Researcher: Which surface of the target does the binder cover?

Modeller: The target is a bacterial anaerobic ribonucleoside-triphosphate reductase-activating protein. The binder lies across a strand near its N-terminus and several loops, which mix nonpolar and aromatic side chains with positive charges. Every outcome here is a prediction, drawn from computed structures of the complex rather than from measurement.

Researcher: The target sequence is: MNYGAIKYCDIANGVGVRTSLFVSGCRVQCPGCFNGEAQDFSYGLPFTRETADEIVESLRPSYVRGLSLLGGDPMEPEHQSELLALCELVIRELPEKDVWCYTGYVYDRDLVPGGRRYVEGVTDALLDCIDVLVDGPFIEAEKDITLRFRGSANQRLIDLAKTRETGQICLWSDGPVFGTHAM

The starting binder, a helical miniprotein of 71 residues, is: MSEEERELLAEISALTRAMVEDDPALADEFEEVADKARAHAGENNLSMEEYDAEILKTLREIREERERRRQ

Structure prediction before any mutation:
């Protein structure tokens, strides 16, 4: 796969200080998508083992909370195997770091067996590596700039570990009573 | 993403990195910076670019205050 950018020490795409990987390629076709470069699967640079090792090294400092996957769409079939390998490397080397993933697809429709982005033997393994899944397409009619880590009210922040364990959608919350990132 | 927004996010990332490498304890304060900017954006109907600009402004103010204290 290709990637458009890696943002080190990113504070905008998940809780805390993060490394954010912006993959290239998206088929969601959201109306009003303003990142046309991110739709192109050939945009940017090839993702290599050196790229994965650099990401792991960037996560080692104690002040880095974890890895965020976004850009085009991480859940496109072309991305899933390489992202799984990256997530497995992160979990093995740095089990205390979390993984966030942003997708325009819908977890319980598109990412389950028979779903349009479900890859047998890969999708479930990748989802098992993800702590928080931000799912759903951006919908202009539901836009709300006050939402944390999502652009429109239809999108969800899913506590994916709890959801997969219980079989019911469990929404993520960031701890303190007032809905802040304080932990 | 516009080129202006891309440049703004790159500057935020570079400044955040420089600050946490100098003082790792600042990582806890950055969550508060992001939360404050988000509340301000909601109250004032800010665009995404205006929200990110508020983050960058606040980070610069923190860095400048810390530099003054080192004298």
């Amino acid at each position: 796969m290709n990637y458009g950018a890696i943002k080190y020490c990113d504070i905008a795409n998940g809780v805390g200080v993060r490394t954010s990987l912006f993959v290239s390629g998206c088929r969601v076709q959201c109306p009003g998508c303003f990142n046309g470069e991110a739709q192109d699967f050939s945009y940017g640079l090839p993702f290599t083992r050196e790229t994965a090792d650099e990401i792991v090294e960037s996560l080692r400092p104690s002040y880095v909370r974890g890895l965020s996957l976004l850009g085009g769409d991480p859940m496109e079939p072309e991305h899933q195997s390489e992202l799984l390998a990256l997530c497995e490397l992160v979990i093995r080397e740095l089990p205390e770091k979390d993984v966030w993933c942003y997708t325009g697809y819908v977890y319980d429709r598109d990412l389950v067996p028979g779903g349009r982005r479900y890859v047998e033997g890969v999708t479930d393994a990748l989802l098992d590596c993800i702590d928080v899944l931000v799912d759903g397409p951006f919908i202009e009619a539901e836009k709300d700039i006050t939402l944390r880590f999502r652009g429109s009210a239809n999108q969800r922040l899913i506590d994916l570990a709890k959801t997969r364990e219980t079989g019911q959608i469990c929404l993520w919350s960031d701890g303190p009573v007032f809905g802040t990132h304080a932990m | 993403m516009s080129e202006e927004e891309r440049e703004l996010l790159a500057e935020i990332s570079a400044l955040t990195r420089a600050m946490v490498e100098d003082d790792p304890a600042l990582a806890d304060e950055f969550e508060e910076v992001a939360d404050k900017a988000r509340a301000h954006a909601g109250e004032n109907n800010l665009s995404m670019e205006e929200y990110d600009a508020e983050i960058l402004k606040t980070l610069r103010e923190i860095r400048e205050e810390r530099e003054r204290r080192r004298q």

Each mutant is compared with the parent, the best design so far. In the binder, is glutamate 31 to glutamine a good idea or a bad one?

Modeller: A good idea; predicted affinity rises. On helix 2, Glu31 hydrogen-bonds to the backbone of target Gly16, whereas Gln31 rests against target Phe149. A neutral amide may be easier than a charge to shield from water beside that ring. This mutant becomes the parent.

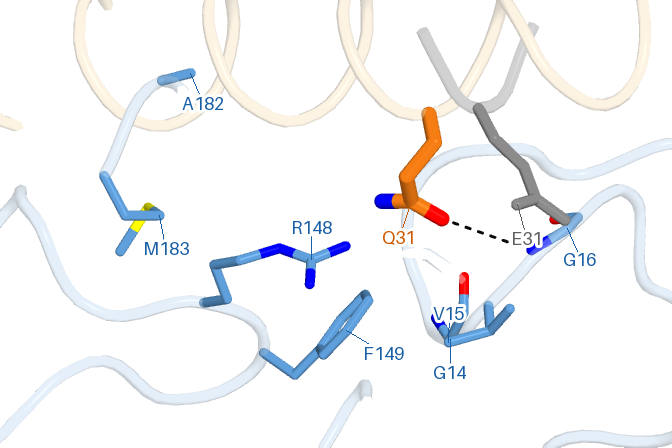
Glutamate 31 to glutamine near target Gly16 and Phe149, with the old side chain gray, the new one orange and target residues blue. The close-ups each come from a single predicted structure, whose polar contacts are dashed; some don't hold up in repeat predictions, and the text doesn't count them.

Researcher: Would serine 13 to alanine, with glycine 42 to aspartate, make a stronger or weaker candidate?

Modeller: Stronger, the models suggest. On helix 1, Ala13 still touches target Tyr8 but lacks serine's hydrogen bond to its backbone. On helix 2, Asp42 keeps glycine's backbone hydrogen bond to target Lys143 and also reaches Ile145. Either substitution could be responsible, and both are kept.

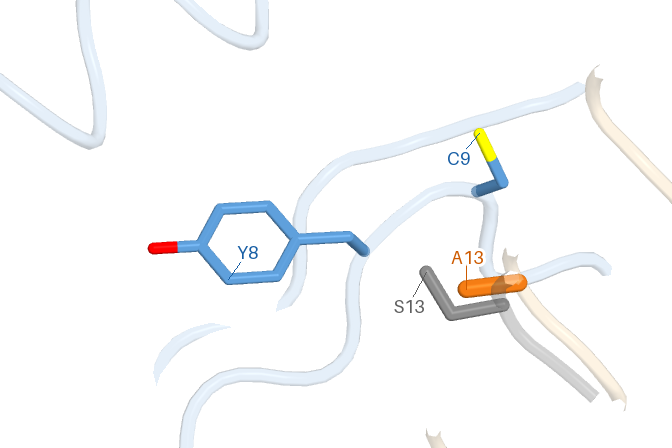
Serine 13 to alanine beside target Tyr8 and Cys9.

Researcher: Good or bad for binding: alanine 39 to serine with aspartate 52 to glutamate?

Modeller: Very bad, by prediction. In the parent, Ala39 grazes target Ile145, and Asp52 on helix 3 forms a salt bridge with target Lys7. The mutant cannot be placed reliably, so neither substitution can be singled out. Both are dropped.

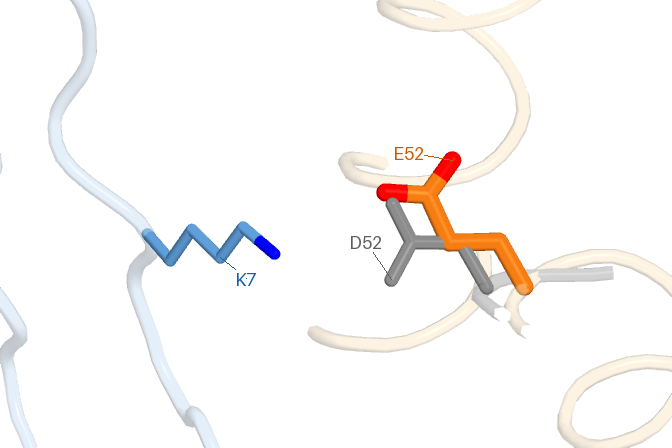
Aspartate 52 to glutamate near target Lys7, overlaid on the parent's pose.

Researcher: Does alanine 34 to valine make the binder less effective?

Modeller: Yes, it is predicted to be less effective. Both side chains meet target Ile11 and Ala12 from helix 2, but with valine, binder Tyr51 and Ile55 lose contact with that pair. The extra bulk may hold helix 3 away. Alanine stays.

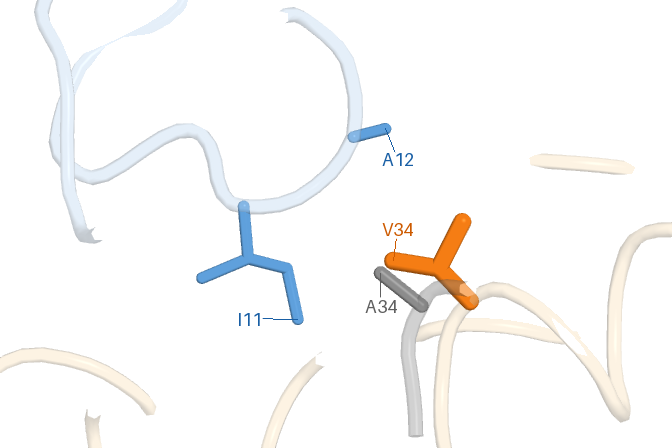
Alanine 34 to valine beside target Ile11 and Ala12.

Researcher: Is threonine 16 to valine a good idea?

Modeller: It is; computed affinity rises. From helix 1, Val16 keeps threonine's contacts with target Cys9 and Val17 and adds Ile11. A methyl in place of a hydroxyl probably suits this nonpolar patch. Binder Phe30 also reaches target Val17, and binder Asp28 gains a salt bridge to target Arg65. This is the new parent.

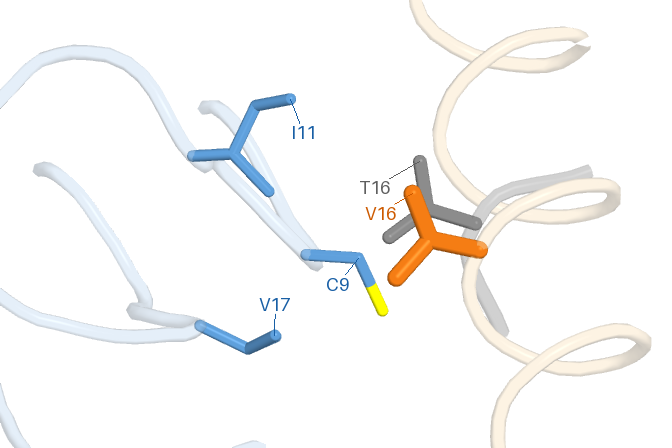
Threonine 16 to valine among target Cys9, Ile11 and Val17.

Researcher: Stronger or weaker with leucine 9 to alanine and glutamate 32 to alanine?

Modeller: Neither; the prediction is about equal. Ala9 on helix 1 touches target Lys7 as leucine does, and position 32 has no lasting contact either way. Binder Asp28 loses its salt bridge at no evident net cost. The parent stays.

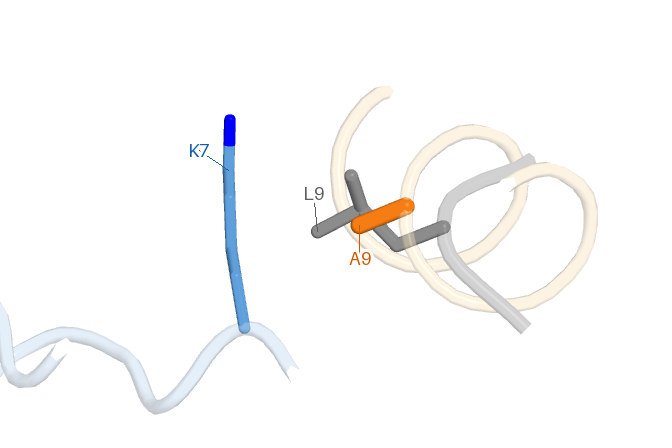
Leucine 9 to alanine beside target Lys7.

Researcher: Good or bad: aspartate 42 to glutamate?

Modeller: Neither, in the models. The longer acid keeps the backbone hydrogen bond to target Lys143 and the contact with Ile145, and gains nothing. Aspartate is retained.

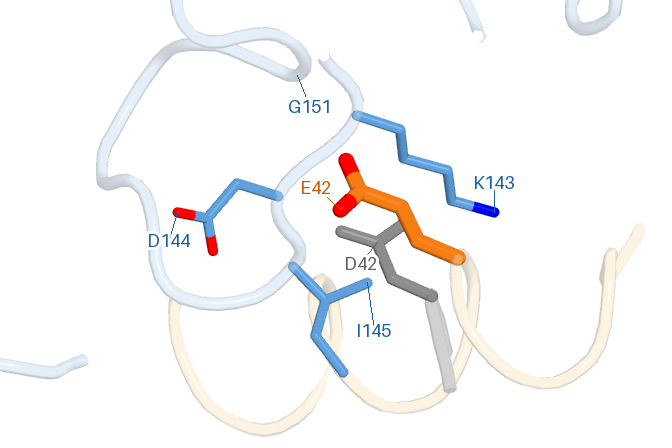
Aspartate 42 to glutamate near target Lys143 and Ile145.

Researcher: Does valine 16 to isoleucine weaken the binder?

Modeller: No, it is expected to be about as effective. Ile16 touches target Cys9 and Val17 but loses Ile11. Nonpolar character may therefore matter more here than that particular contact. Valine stays.

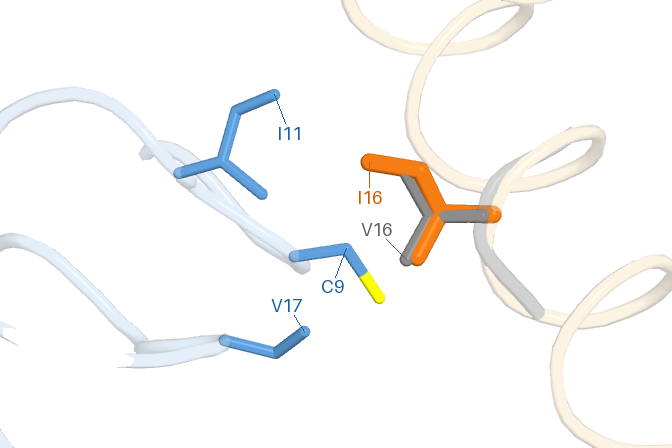
Valine 16 to isoleucine among target Cys9, Ile11 and Val17.

Researcher: Good idea or bad: glutamate 29 to asparagine?

Modeller: Bad; predicted binding drops sharply, and the mutant has no trustworthy placement. Glu29 makes no persistent contact with the target, so contacts don't explain this. Asparagine is a poorer helix former and might unsettle helix 2. It is dropped.

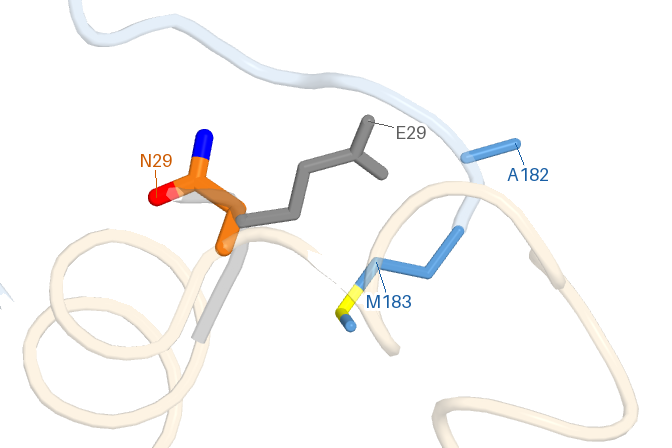
Glutamate 29 to asparagine with target Ala182 and Met183, overlaid on the parent's pose.

Researcher: Would phenylalanine 30 to leucine be stronger or weaker?

Modeller: Neither; the models rate them alike. The smaller side chain on helix 2 holds target Ile11 but loses Val17. Binder Gln31 leaves target Phe149 and hydrogen-bonds to the backbone of target Ile11 and Gly14, which may compensate. Phenylalanine remains.

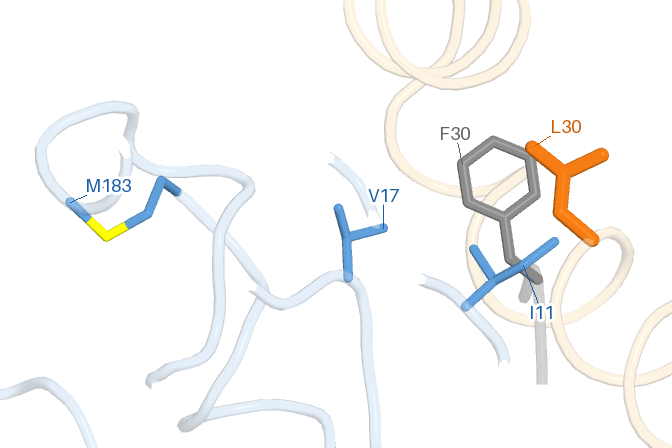
Phenylalanine 30 to leucine near target Ile11 and Val17.

Researcher: Good or bad: alanine 27 to isoleucine with glutamate 43 to isoleucine?

Modeller: Predicted to be very bad. Both sit on helix 2, where Ala27 skims target Gly16, Val17 and Tyr63, and Glu43 brushes target Ile145. The mutant finds no convincing pose. Crowding at 27 is plausible, but either substitution could be at fault, and neither is kept.

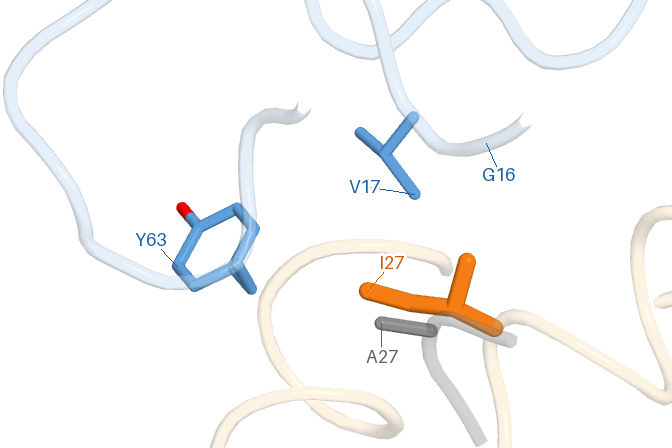
Alanine 27 to isoleucine near target Gly16, Val17 and Tyr63, overlaid on the parent's pose.

Researcher: Is the binder less effective with glutamate 32 to arginine?

Modeller: Yes, according to the prediction. Neither side chain holds on to the target, yet binder Asp28 loses target Arg65 and binder Phe30 loses target Val17. The charge reversal may act indirectly, perhaps by making helix 2 less attractive to a surface bearing arginines. Glutamate stays.

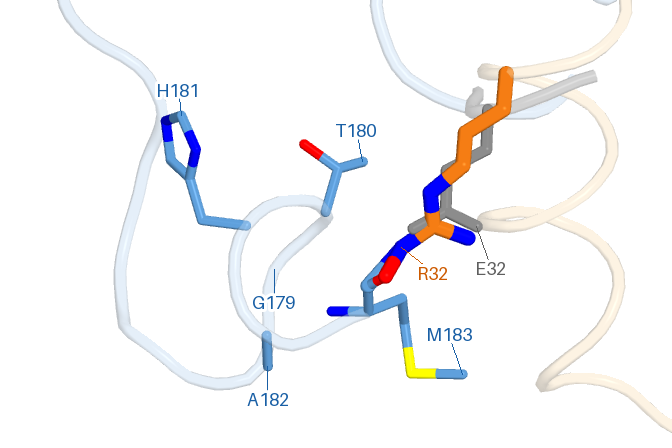
Glutamate 32 to arginine with target His181, Ala182 and Met183.

Researcher: Is arginine 17 to phenylalanine a good idea or a bad one?

Modeller: A bad one; modelled affinity falls steeply. Arg17 on helix 1 lies against target Cys9, whereas Phe17 meets target Tyr63. The whole binder shifts, and its Asp28, Phe30 and Gln31 each lose a contact. The rigid ring may fit poorly where the flexible arginine lies. The parent is unchanged.

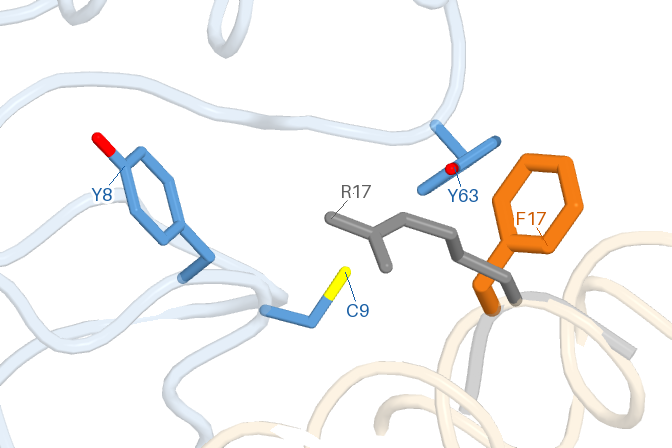
Arginine 17 to phenylalanine near target Tyr8, Cys9 and Tyr63.

Researcher: Stronger or weaker with asparagine 45 to histidine?

Modeller: Neither; predicted binding is similar. In this binder loop, both side chains only graze target Lys143, so the choice probably matters little. Binder Met48 picks up target Phe34 without clear benefit. Asparagine stays.

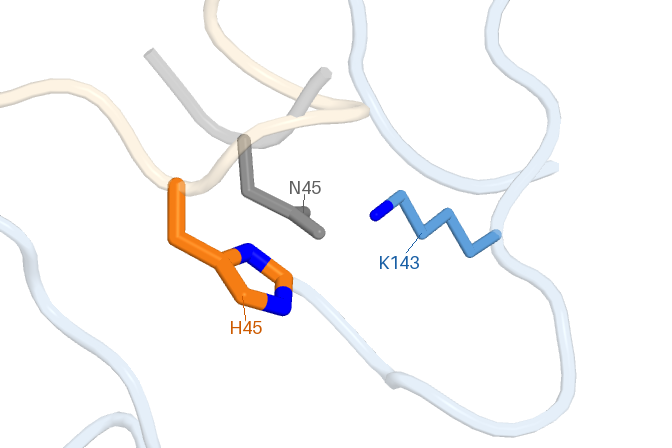
Asparagine 45 to histidine near target Lys143.

Researcher: Good or bad: aspartate 42 to leucine?

Modeller: Good, the models say. Leu42 keeps the backbone hydrogen bond to target Lys143 and nestles against that residue, Phe138, Ile145 and Gly151. Binder Ala39 and Glu43 also settle onto target Ile145. Since the longer glutamate adds nothing, nonpolar bulk is the likely advantage. This mutant becomes the parent.

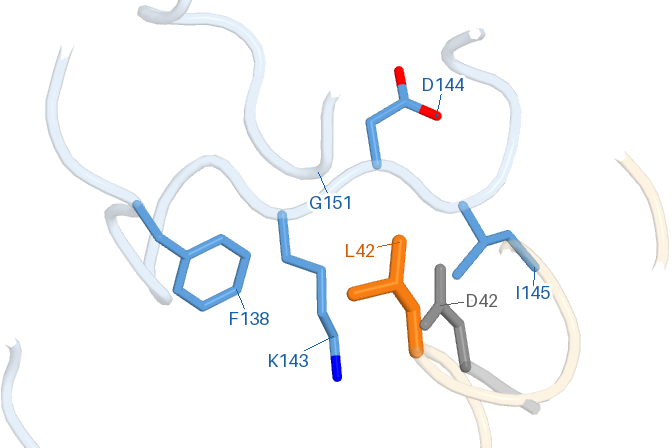
Aspartate 42 to leucine among target Phe138, Lys143, Ile145 and Gly151.

Researcher: Does arginine 38 to lysine make it less effective?

Modeller: No, about equally effective in the prediction. On helix 2, Arg38 lies against target Arg148 and Phe149, while Lys38 hydrogen-bonds to the backbone of target Leu147 and Arg150. Binder Leu42 loses target Gly151, and the trade appears even. Arginine stays.

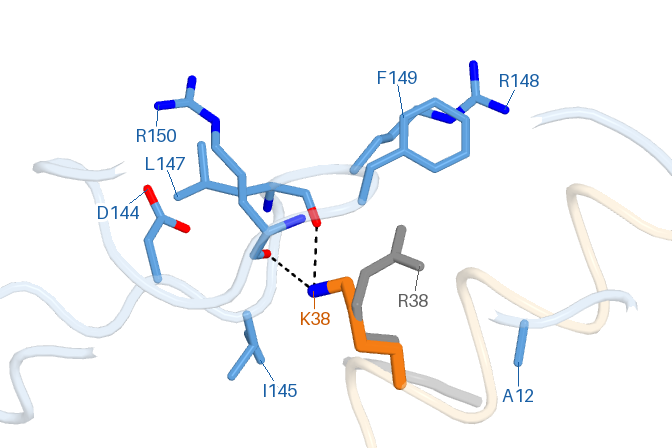
Arginine 38 to lysine near target Leu147, Arg148, Phe149 and Arg150.

Researcher: Which design is best overall?

Modeller: The parent carrying Ala13, Val16, Gln31 and Leu42. It is predicted to bind far better than the starting design, with a confidently modelled interface. Its sequence is: MSEEERELLAEIAALVRAMVEDDPALADEFQEVADKARAHALENNLSMEEYDAEILKTLREIREERERRRQ

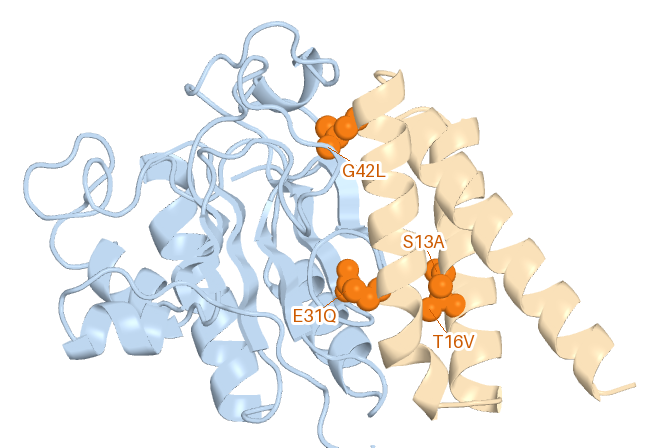
The final complex, with the target pale blue, the binder pale orange and the side chains that differ from the start as orange spheres.

Researcher: What does this target want from a binder?

Modeller: The predictions favor nonpolar cover in two places. Around target Cys9, Ile11 and Val17, they favor valine or isoleucine at binder position 16 and phenylalanine or leucine at 30, with binder Val33, Ile55 and Leu59 also meeting Ile11. Beside target Phe138 and Ile145, they prefer leucine at 42 to either acid.

They also favor neutral glutamine at binder position 31, small alanine at 34 and arginine at 17, and accept arginine or lysine at 38. Binder Asp35 and Asp52 supply salt bridges to target Arg148 and Lys7.

They disfavor valine at 34, phenylalanine at 17, and both the Ser39/Glu52 and Ile27/Ile43 pairs. Asparagine at 29 and arginine at 32 are also best avoided, even though the glutamates they replace make no lasting contact with the target.